Mutating a minibinder against a DUF1805 domain-containing protein

The target, from unclassified Candidatus Omnitrophota: MVLEHKMLKVGSKTVEAICFKIGAKNLIAIRGRRGYVMCGYLDIKTADKFNEAAVIVSGVSTISGMIKGRVFNLSSEAKKLGIYKNQPIRDVLKIIA

The starting 80-residue binder: DNNLTIFFPPVKIGGKPKAMAIFKVDDGVFVVLSDDADDYEKMKKIFNSLYKELKKKSVSETEKILKKTAKKHGWKFMKA

Folding the sequences together gives this model.
Amino acid sequence: MVLEHKMLKVGSKTVEAICFKIGAKNLIAIRGRRGYVMCGYLDIKTADKFNEAAVIVSGVSTISGMIKGRVFNLSSEAKKLGIYKNQPIRDVLKIIA
Amino acid sequence: DNNLTIFFPPVKIGGKPKAMAIFKVDDGVFVVLSDDADDYEKMKKIFNSLYKELKKKSVSETEKILKKTAKKHGWKFMKA
């Protein structure tokens, strides 16, 4: 069941956000041109294997909650973009848009 | 054409890596999932090859095509 799907403005650019229920928890992702932010379902090892700029925010149940969150963990490609642990997601969205 | 986007996030569900494709088209969201993470590259190749065709389909037609494709490969289909 899709709980929420929307395009988010980040300056003159946009990112695509989705939240849907899978099993007992929500899968939440915000996707930009240069990388993506995802809930704890993200497999960081596989994101590294495929050289993807991937960022985890844990403990969130909504897109709004994810946007208000901070980087819990991230891939090597995300680090190369200047993203770091505990960085506000609002700043990450500016980087990946 | 419709506004189809396909996303292949690397996921771990219940501690196990899985292959997943998320399809967003107009007001529909569909998910194809394999319990075999080794299907990740195969899933990407198959659905990327169908992209142009799916861009020309309705939400209903897309659902039917995704169900049929998932069944063919032993993958789960979910209407999210």
């Amino acid at each position: 069941m899709v709980l929420e799907h929307k395009m988010l403005k980040v300056g003159s650019k946009t990112v695509e956000a989705i939240c849907f229920k899978i099993g007992a928890k929500n899968l939440i992702a915000i996707r930009g041109r240069r990388g993506y932010v995802m809930c704890g379902y993200l497999d960081i090892k596989t994101a590294d294997k495929f050289n993807e700029a991937a960022v985890i925010v844990s403990g969130v149940s909504t897109i709004s909650g994810m946007i208000k969150g901070r980087v819990f963990n991230l891939s090597s490609e995300a680090k190369k973009l200047g993203i770091y642990k505990n960085q506000p997601i609002r700043d990450v969205l500016k980087i990946i848009a | 054409d419709n506004n189809l986007t396909i996303f292949f996030p690397p996921v771990k569900i219940g501690g196990k890596p899985k292959a997943m494709a998320i399809f967003k088209v107009d007001d529909g969201v569909f998910v194809v999932l394999s319990d075999d993470a080794d299907d990740y590259e195969k899933m990407k190749k198959i659905f990327n090859s169908l992209y142009k065709e799916l861009k020309k389909k309705s939400v209903s037609e897309t659902e039917k095509i995704l169900k049929k494709t998932a069944k063919k490969h032993g993958w789960k289909f979910m209407k999210a």

The site ran across the target's strands, including Ile18, Phe20, Arg31 and Met38, to a loop at Tyr41 to Asp43 and a helix carrying Phe50. The binder met it mainly with three strands and a helix. All structures and shifts in binding below came from computation, not experiment. Every mutation was on the binder, made on the running best and compared with it.

Round 1 was Val11Leu, where valine only grazed target Met38, Tyr41 and Asp43. This was expected to reduce affinity sharply. Leucine packed against target Leu27, Met38 and Tyr41, while binder Val29 lost target Ile18. The contacts did not explain so large a cost.

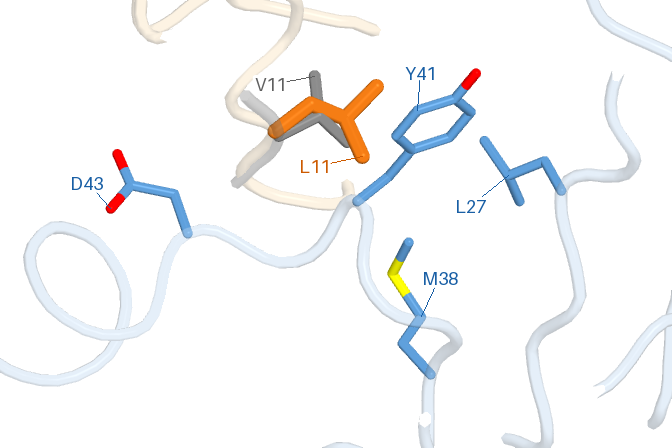
Val11Leu near target Leu27, Met38, Tyr41 and Asp43, with the old side chain gray, the new one orange and target residues blue. These views use one predicted model apiece and draw its polar contacts as dashes; only those that persist from model to model count as bonds in the text.

Round 2, Glu41Asp, shortened a helix residue lying against target Phe50. Affinity was expected to fall. Aspartate still reached the ring, but binder Lys24 lost its salt bridge to target Glu16. The shorter chain may have offered the ring less nonpolar surface.

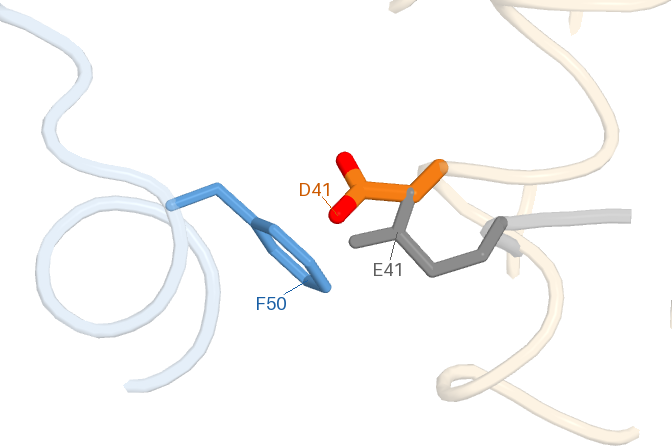
Glu41Asp beside target Phe50.

Round 3 combined Pro17Met and Asp26Gly, whose original residues brushed target Asp43 and His5, respectively. The pair was expected to reduce affinity. Methionine packed on Asp43 and glycine made no lasting contact. Both swaps could have loosened the binder's backbone.

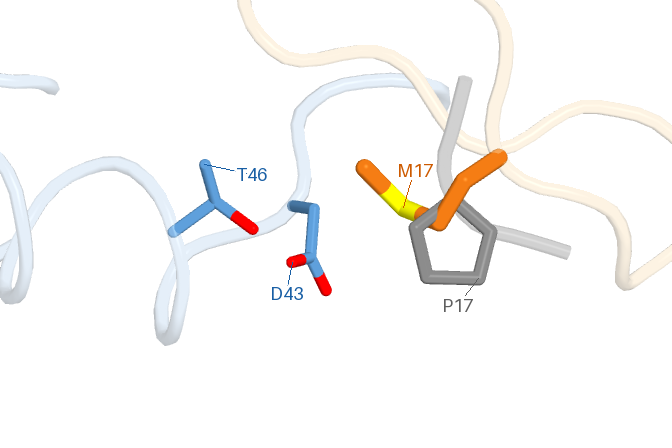
Pro17Met near target Asp43 and Thr46.

In round 4, Val31Glu replaced a residue packed on target Phe20, and Lys79Arg one that skimmed target Met1. Reduced affinity was predicted. Glutamate hardly met Phe20, and arginine had no stable partner. Putting charge on a hydrophobic patch was the likelier cause, though it was not isolated.

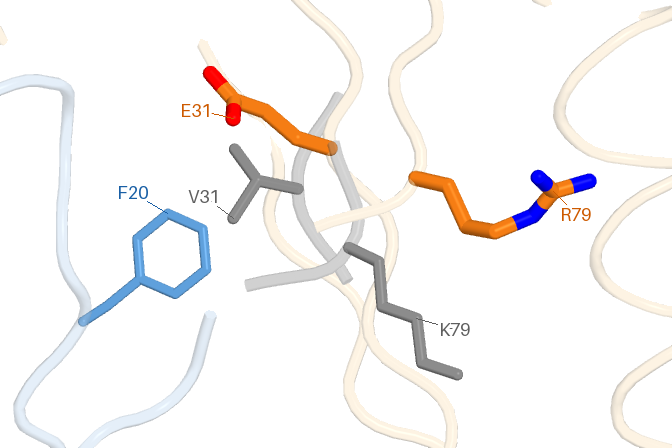
Val31Glu and Lys79Arg, with target Phe20.

Round 5 paired Thr5Ile with Tyr40Leu. Threonine had hydrogen-bonded to target Glu16, and tyrosine had rested on target Phe50. Together they were expected to enhance affinity, and both entered the running best. Leucine kept the Phe50 contact, while isoleucine had no steady partner. The binder shifted, its Ile6 trading a backbone hydrogen bond to target Arg31 for packing on target Leu3 and Ile18. The new seating may have helped, but neither mutation could be credited alone.

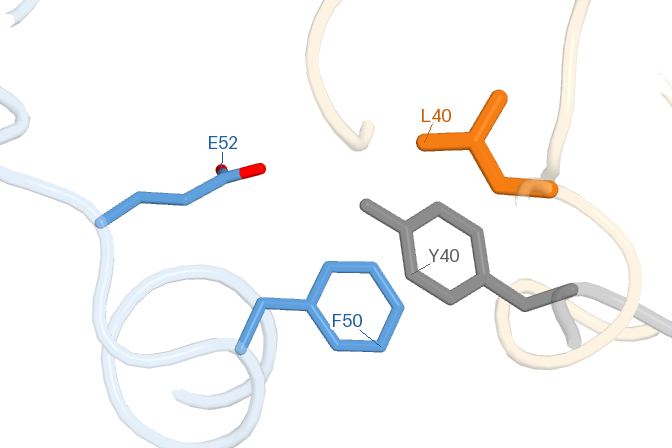
Tyr40Leu with target Phe50 and Glu52.

Round 6 tried Ala37Leu, at a helix position lightly touching target Thr46 and Phe50. The expected loss of affinity was large. Leucine pressed on Thr46, and the binder moved again, losing its new Ile6 packing. There was probably too little room here for a bigger side chain.

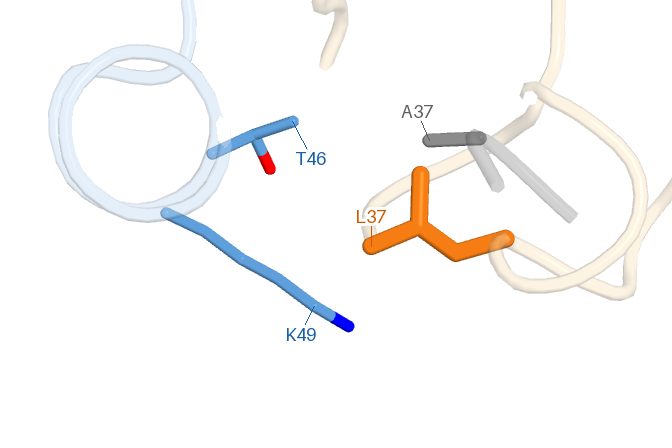
Ala37Leu near target Thr46 and Lys49.

Round 7 was Phe7Trp, at a residue then held by a backbone hydrogen bond to target Arg31. It was expected to enhance affinity and was carried forward. Tryptophan spread over target Glu16, Ala17, Ile18, Ala29, Ile30 and Arg31, and binder Ile6 regained its bond to Arg31. The broad indole seemed to cover a stretch of sheet that phenylalanine had left unused.

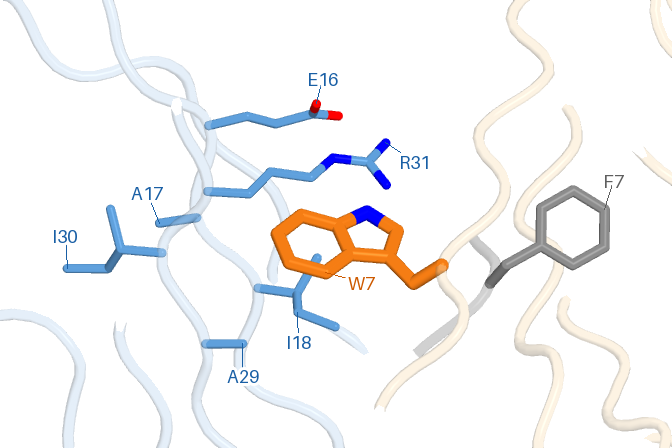
Phe7Trp with target Glu16, Ala17, Ile18, Ala29, Ile30 and Arg31.

Round 8 tested Lys12Trp. Lysine had a backbone hydrogen bond to target Tyr41, plus packing and a salt bridge with target Asp43. A steep drop in affinity was expected. Tryptophan kept the backbone bond and packing but could not form the salt bridge, and binder Ile6 lost its bond to target Arg31. The bulky ring may have pushed the strand out of position.

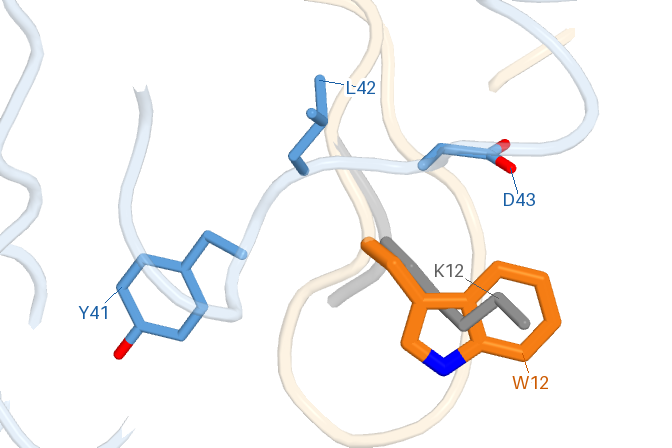
Lys12Trp beside target Tyr41, Leu42 and Asp43.

In round 9, Pro9Leu changed a residue sitting on target Leu27 and Met38. Enhanced affinity was predicted, so it joined the running best. Leucine kept both partners and binder Pro10 gained target Ala47, although binder Lys12 lost its salt bridge. A flexible aliphatic chain plausibly filled this greasy spot better.

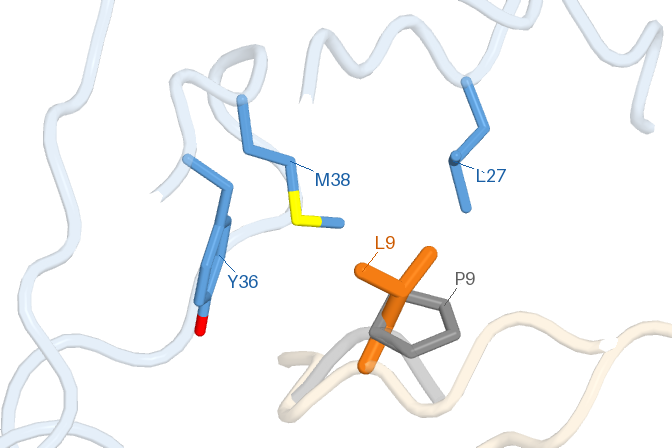
Pro9Leu among target Leu27, Tyr36 and Met38.

Round 10 made Trp7Glu and Leu9Tyr, replacing the indole on the target sheet and the leucine on target Leu27 and Met38. This was expected to reduce affinity greatly. Glutamate kept only target Arg31 for packing and sat near the like charge of target Glu16. Tyrosine left Leu27 and hydrogen-bonded to Arg31. Lost hydrophobic cover and repulsion were both plausible causes.

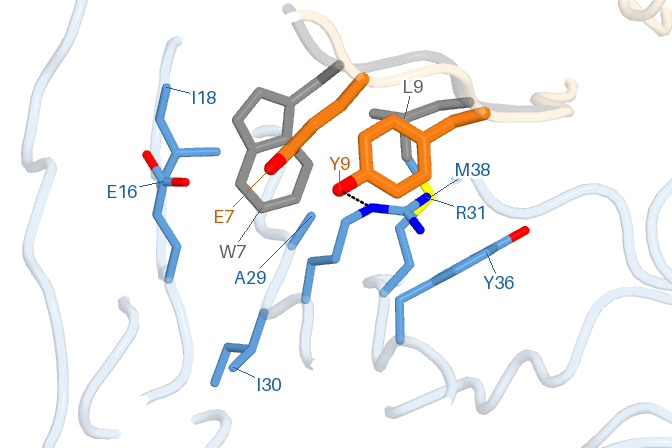
Trp7Glu and Leu9Tyr with target Glu16, Ile18, Arg31, Tyr36 and Met38.

Round 11 joined Val11Phe to Ala37Val. The old valine was loosely near target Leu27, Met38, Tyr41 and Asp43, and the alanine near target Thr46 and Phe50. Affinity was expected to decline. Phenylalanine took up Leu27, which binder Leu9 lost, and the new valine met Thr46. Either could have displaced better packing nearby.

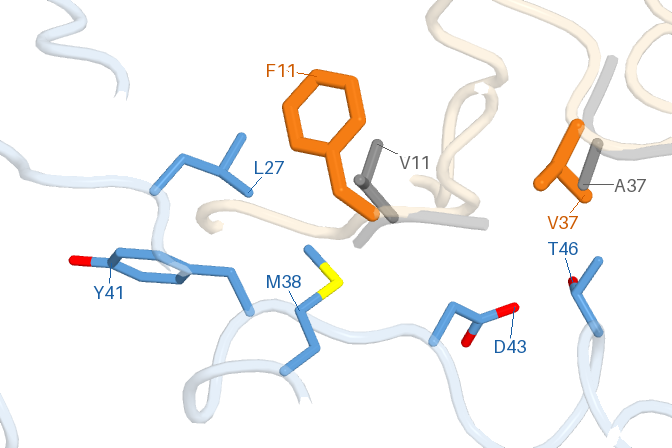
Val11Phe and Ala37Val near target Leu27, Met38, Tyr41 and Thr46.

Round 12, Ile22Glu, altered a binder residue lying on target Phe20. It was expected to reduce affinity severely. Glutamate still touched the ring and hydrogen-bonded to target His5, but binder Val29 and Ala80 lost Phe20. The charge apparently disrupted a hydrophobic cluster.

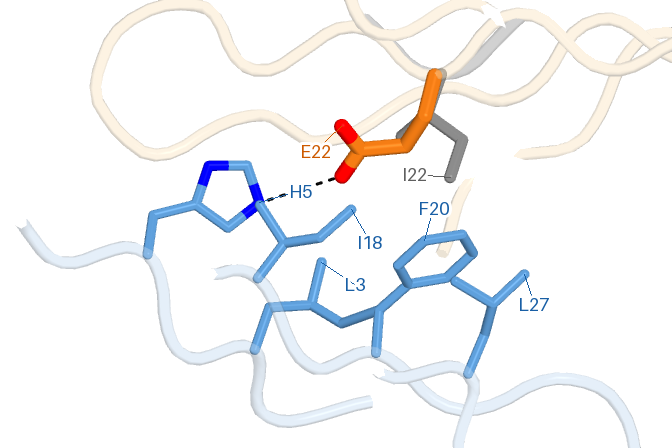
Ile22Glu among target Leu3, His5, Ile18, Phe20 and Leu27.

Round 13 brought Lys12Leu and Asp38Ile. Lysine was backbone-bonded to target Tyr41, and aspartate formed a salt bridge with target Lys49. Expected affinity was essentially unchanged. Leucine kept the bond and packed on target Asp43, while isoleucine only brushed Lys49 and target Phe50. Neither charge looked essential, unless the two effects cancelled.

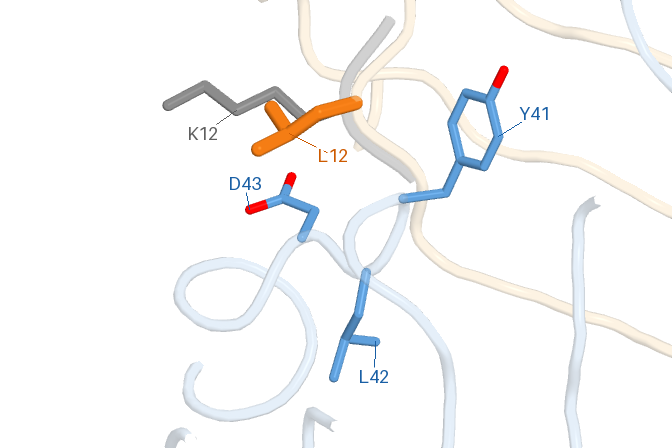
Lys12Leu beside target Tyr41, Leu42 and Asp43.

Round 14 was Trp7Ile, at the residue spanning target Glu16 to Ile18 and Ala29 to Arg31. A large reduction in affinity was expected. Isoleucine reached only Ile18, suggesting that this position needed breadth as well as hydrophobicity.

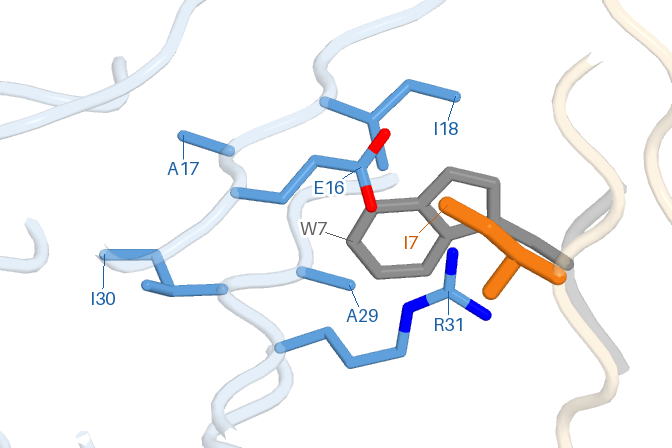
Trp7Ile with target Glu16, Ala17, Ile18, Ala29, Ile30 and Arg31.

Round 15 combined Pro10Glu and Val11Lys. Proline had nestled against target Tyr36, Leu42, Thr46 and Ala47, with a backbone hydrogen bond to target Asp43, while valine made only glancing contacts. The pair was expected to reduce affinity drastically. The complex could not be modelled reliably, so the new contacts were unknown. Charges in this largely nonpolar stretch may have been to blame.

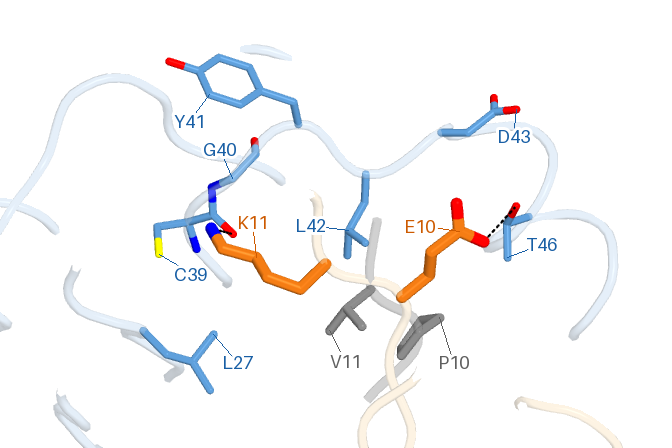
Pro10Glu and Val11Lys with target Leu27, Tyr41, Leu42, Asp43 and Thr46.

In round 16, Pro17Asp and Ala37Tyr replaced residues skirting the target, proline at Asp43 and Thr46, alanine at Thr46 and Phe50. Much weaker affinity was predicted. Aspartate lay close to the like charge of Asp43, and tyrosine packed on target Lys49 and Phe50. Repulsion, crowding or both could have contributed.

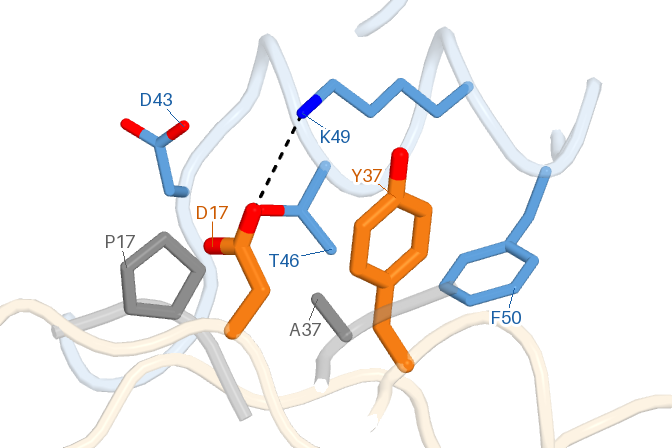
Ala37Tyr and Pro17Asp near target Asp43, Thr46, Lys49 and Phe50.

Round 17 tried Ile22Arg, again at the binder isoleucine on target Phe20. Affinity was expected to drop steeply. Arginine lay along target Ile18 and Phe20, but binder Val29 lost Phe20 and binder Lys24 lost target Leu3. Taken with the glutamate result, this suggested that the cluster disliked either charge.

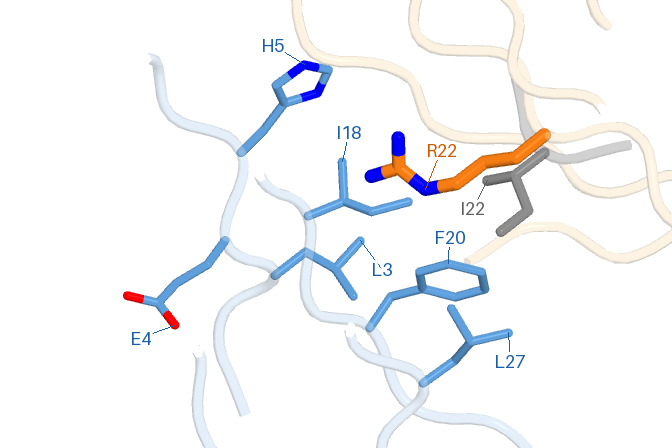
Ile22Arg among target Leu3, His5, Ile18, Phe20 and Leu27.

Round 18, Ile13Glu, changed a residue leaning on target Tyr41. It was expected to leave affinity about the same, and was not kept. Glutamate made no persistent contact, so the original packing probably added little.

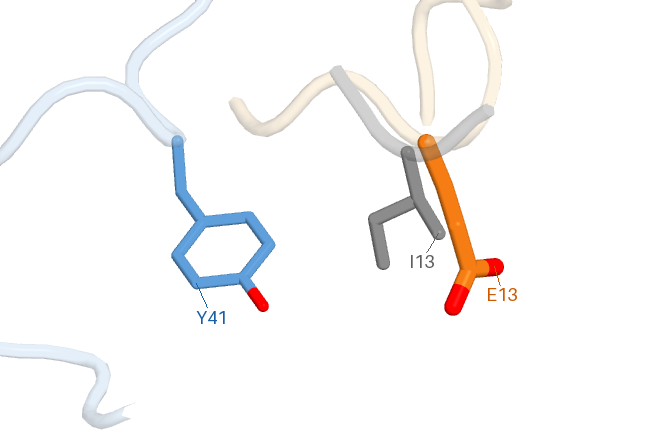
Ile13Glu beside target Tyr41.

Round 19 paired Ile5Val with Glu41Lys. Isoleucine touched target His5, and glutamate lay on target Phe50, near the like charge of target Glu52. No real change in affinity was expected, and the running best stood. Both packing contacts survived. Given the aspartate result, length may have mattered more than charge at binder position 41.

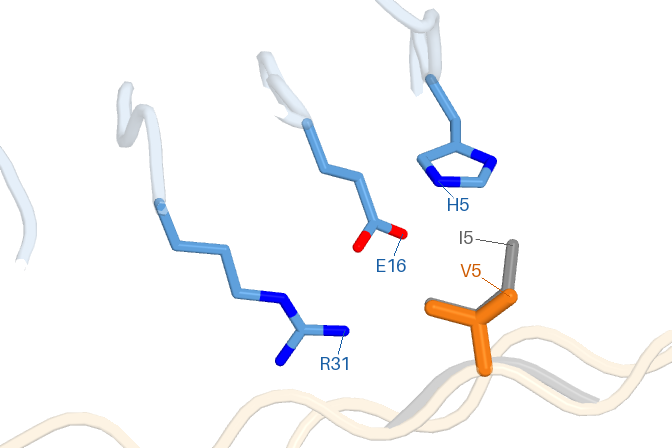
Ile5Val near target His5, Glu16 and Arg31.

The best design overall came from round 9 and carried Thr5Ile, Phe7Trp, Pro9Leu and Tyr40Leu. It had a confidently modelled interface and was expected to enhance affinity greatly over the start.

Its sequence: DNNLIIWFLPVKIGGKPKAMAIFKVDDGVFVVLSDDADDLEKMKKIFNSLYKELKKKSVSETEKILKKTAKKHGWKFMKA

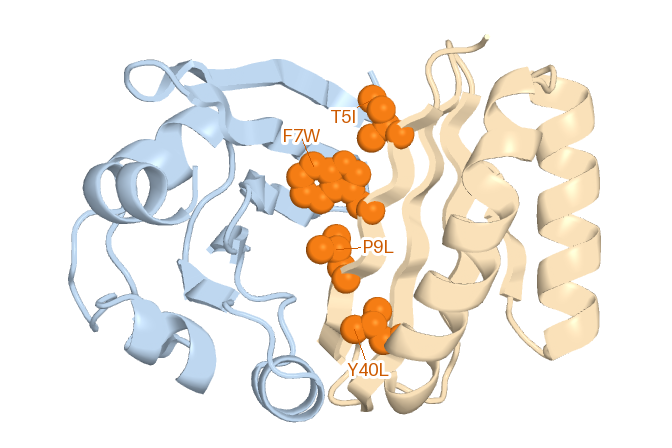
The final complex, with the target pale blue, the binder pale orange and side chains that differ from the start as orange spheres.

For this target, the predictions favored a binder whose first strand carried a broad aromatic at position 7 over target Ile18, Ala29 and Arg31, and leucine at 9 on target Leu27 and Met38. Pro10 sat against the target helix, and backbone hydrogen bonds from binder positions 6, 10 and 12 tied the strand down. Target Phe20 was best served by aliphatic side chains at binder 22 and probably 31, while target Phe50 accepted leucine at 40 and a long side chain at 41.

The predictions argued against charge at binder position 22, a smaller residue at 7, tryptophan at 12, and enlarging Val11 or Ala37. Paired mutations also cautioned against acids near target Glu16 or Asp43 and against charge at binder 10, 11 or 31. Binder positions 13 and 38 looked more forgiving.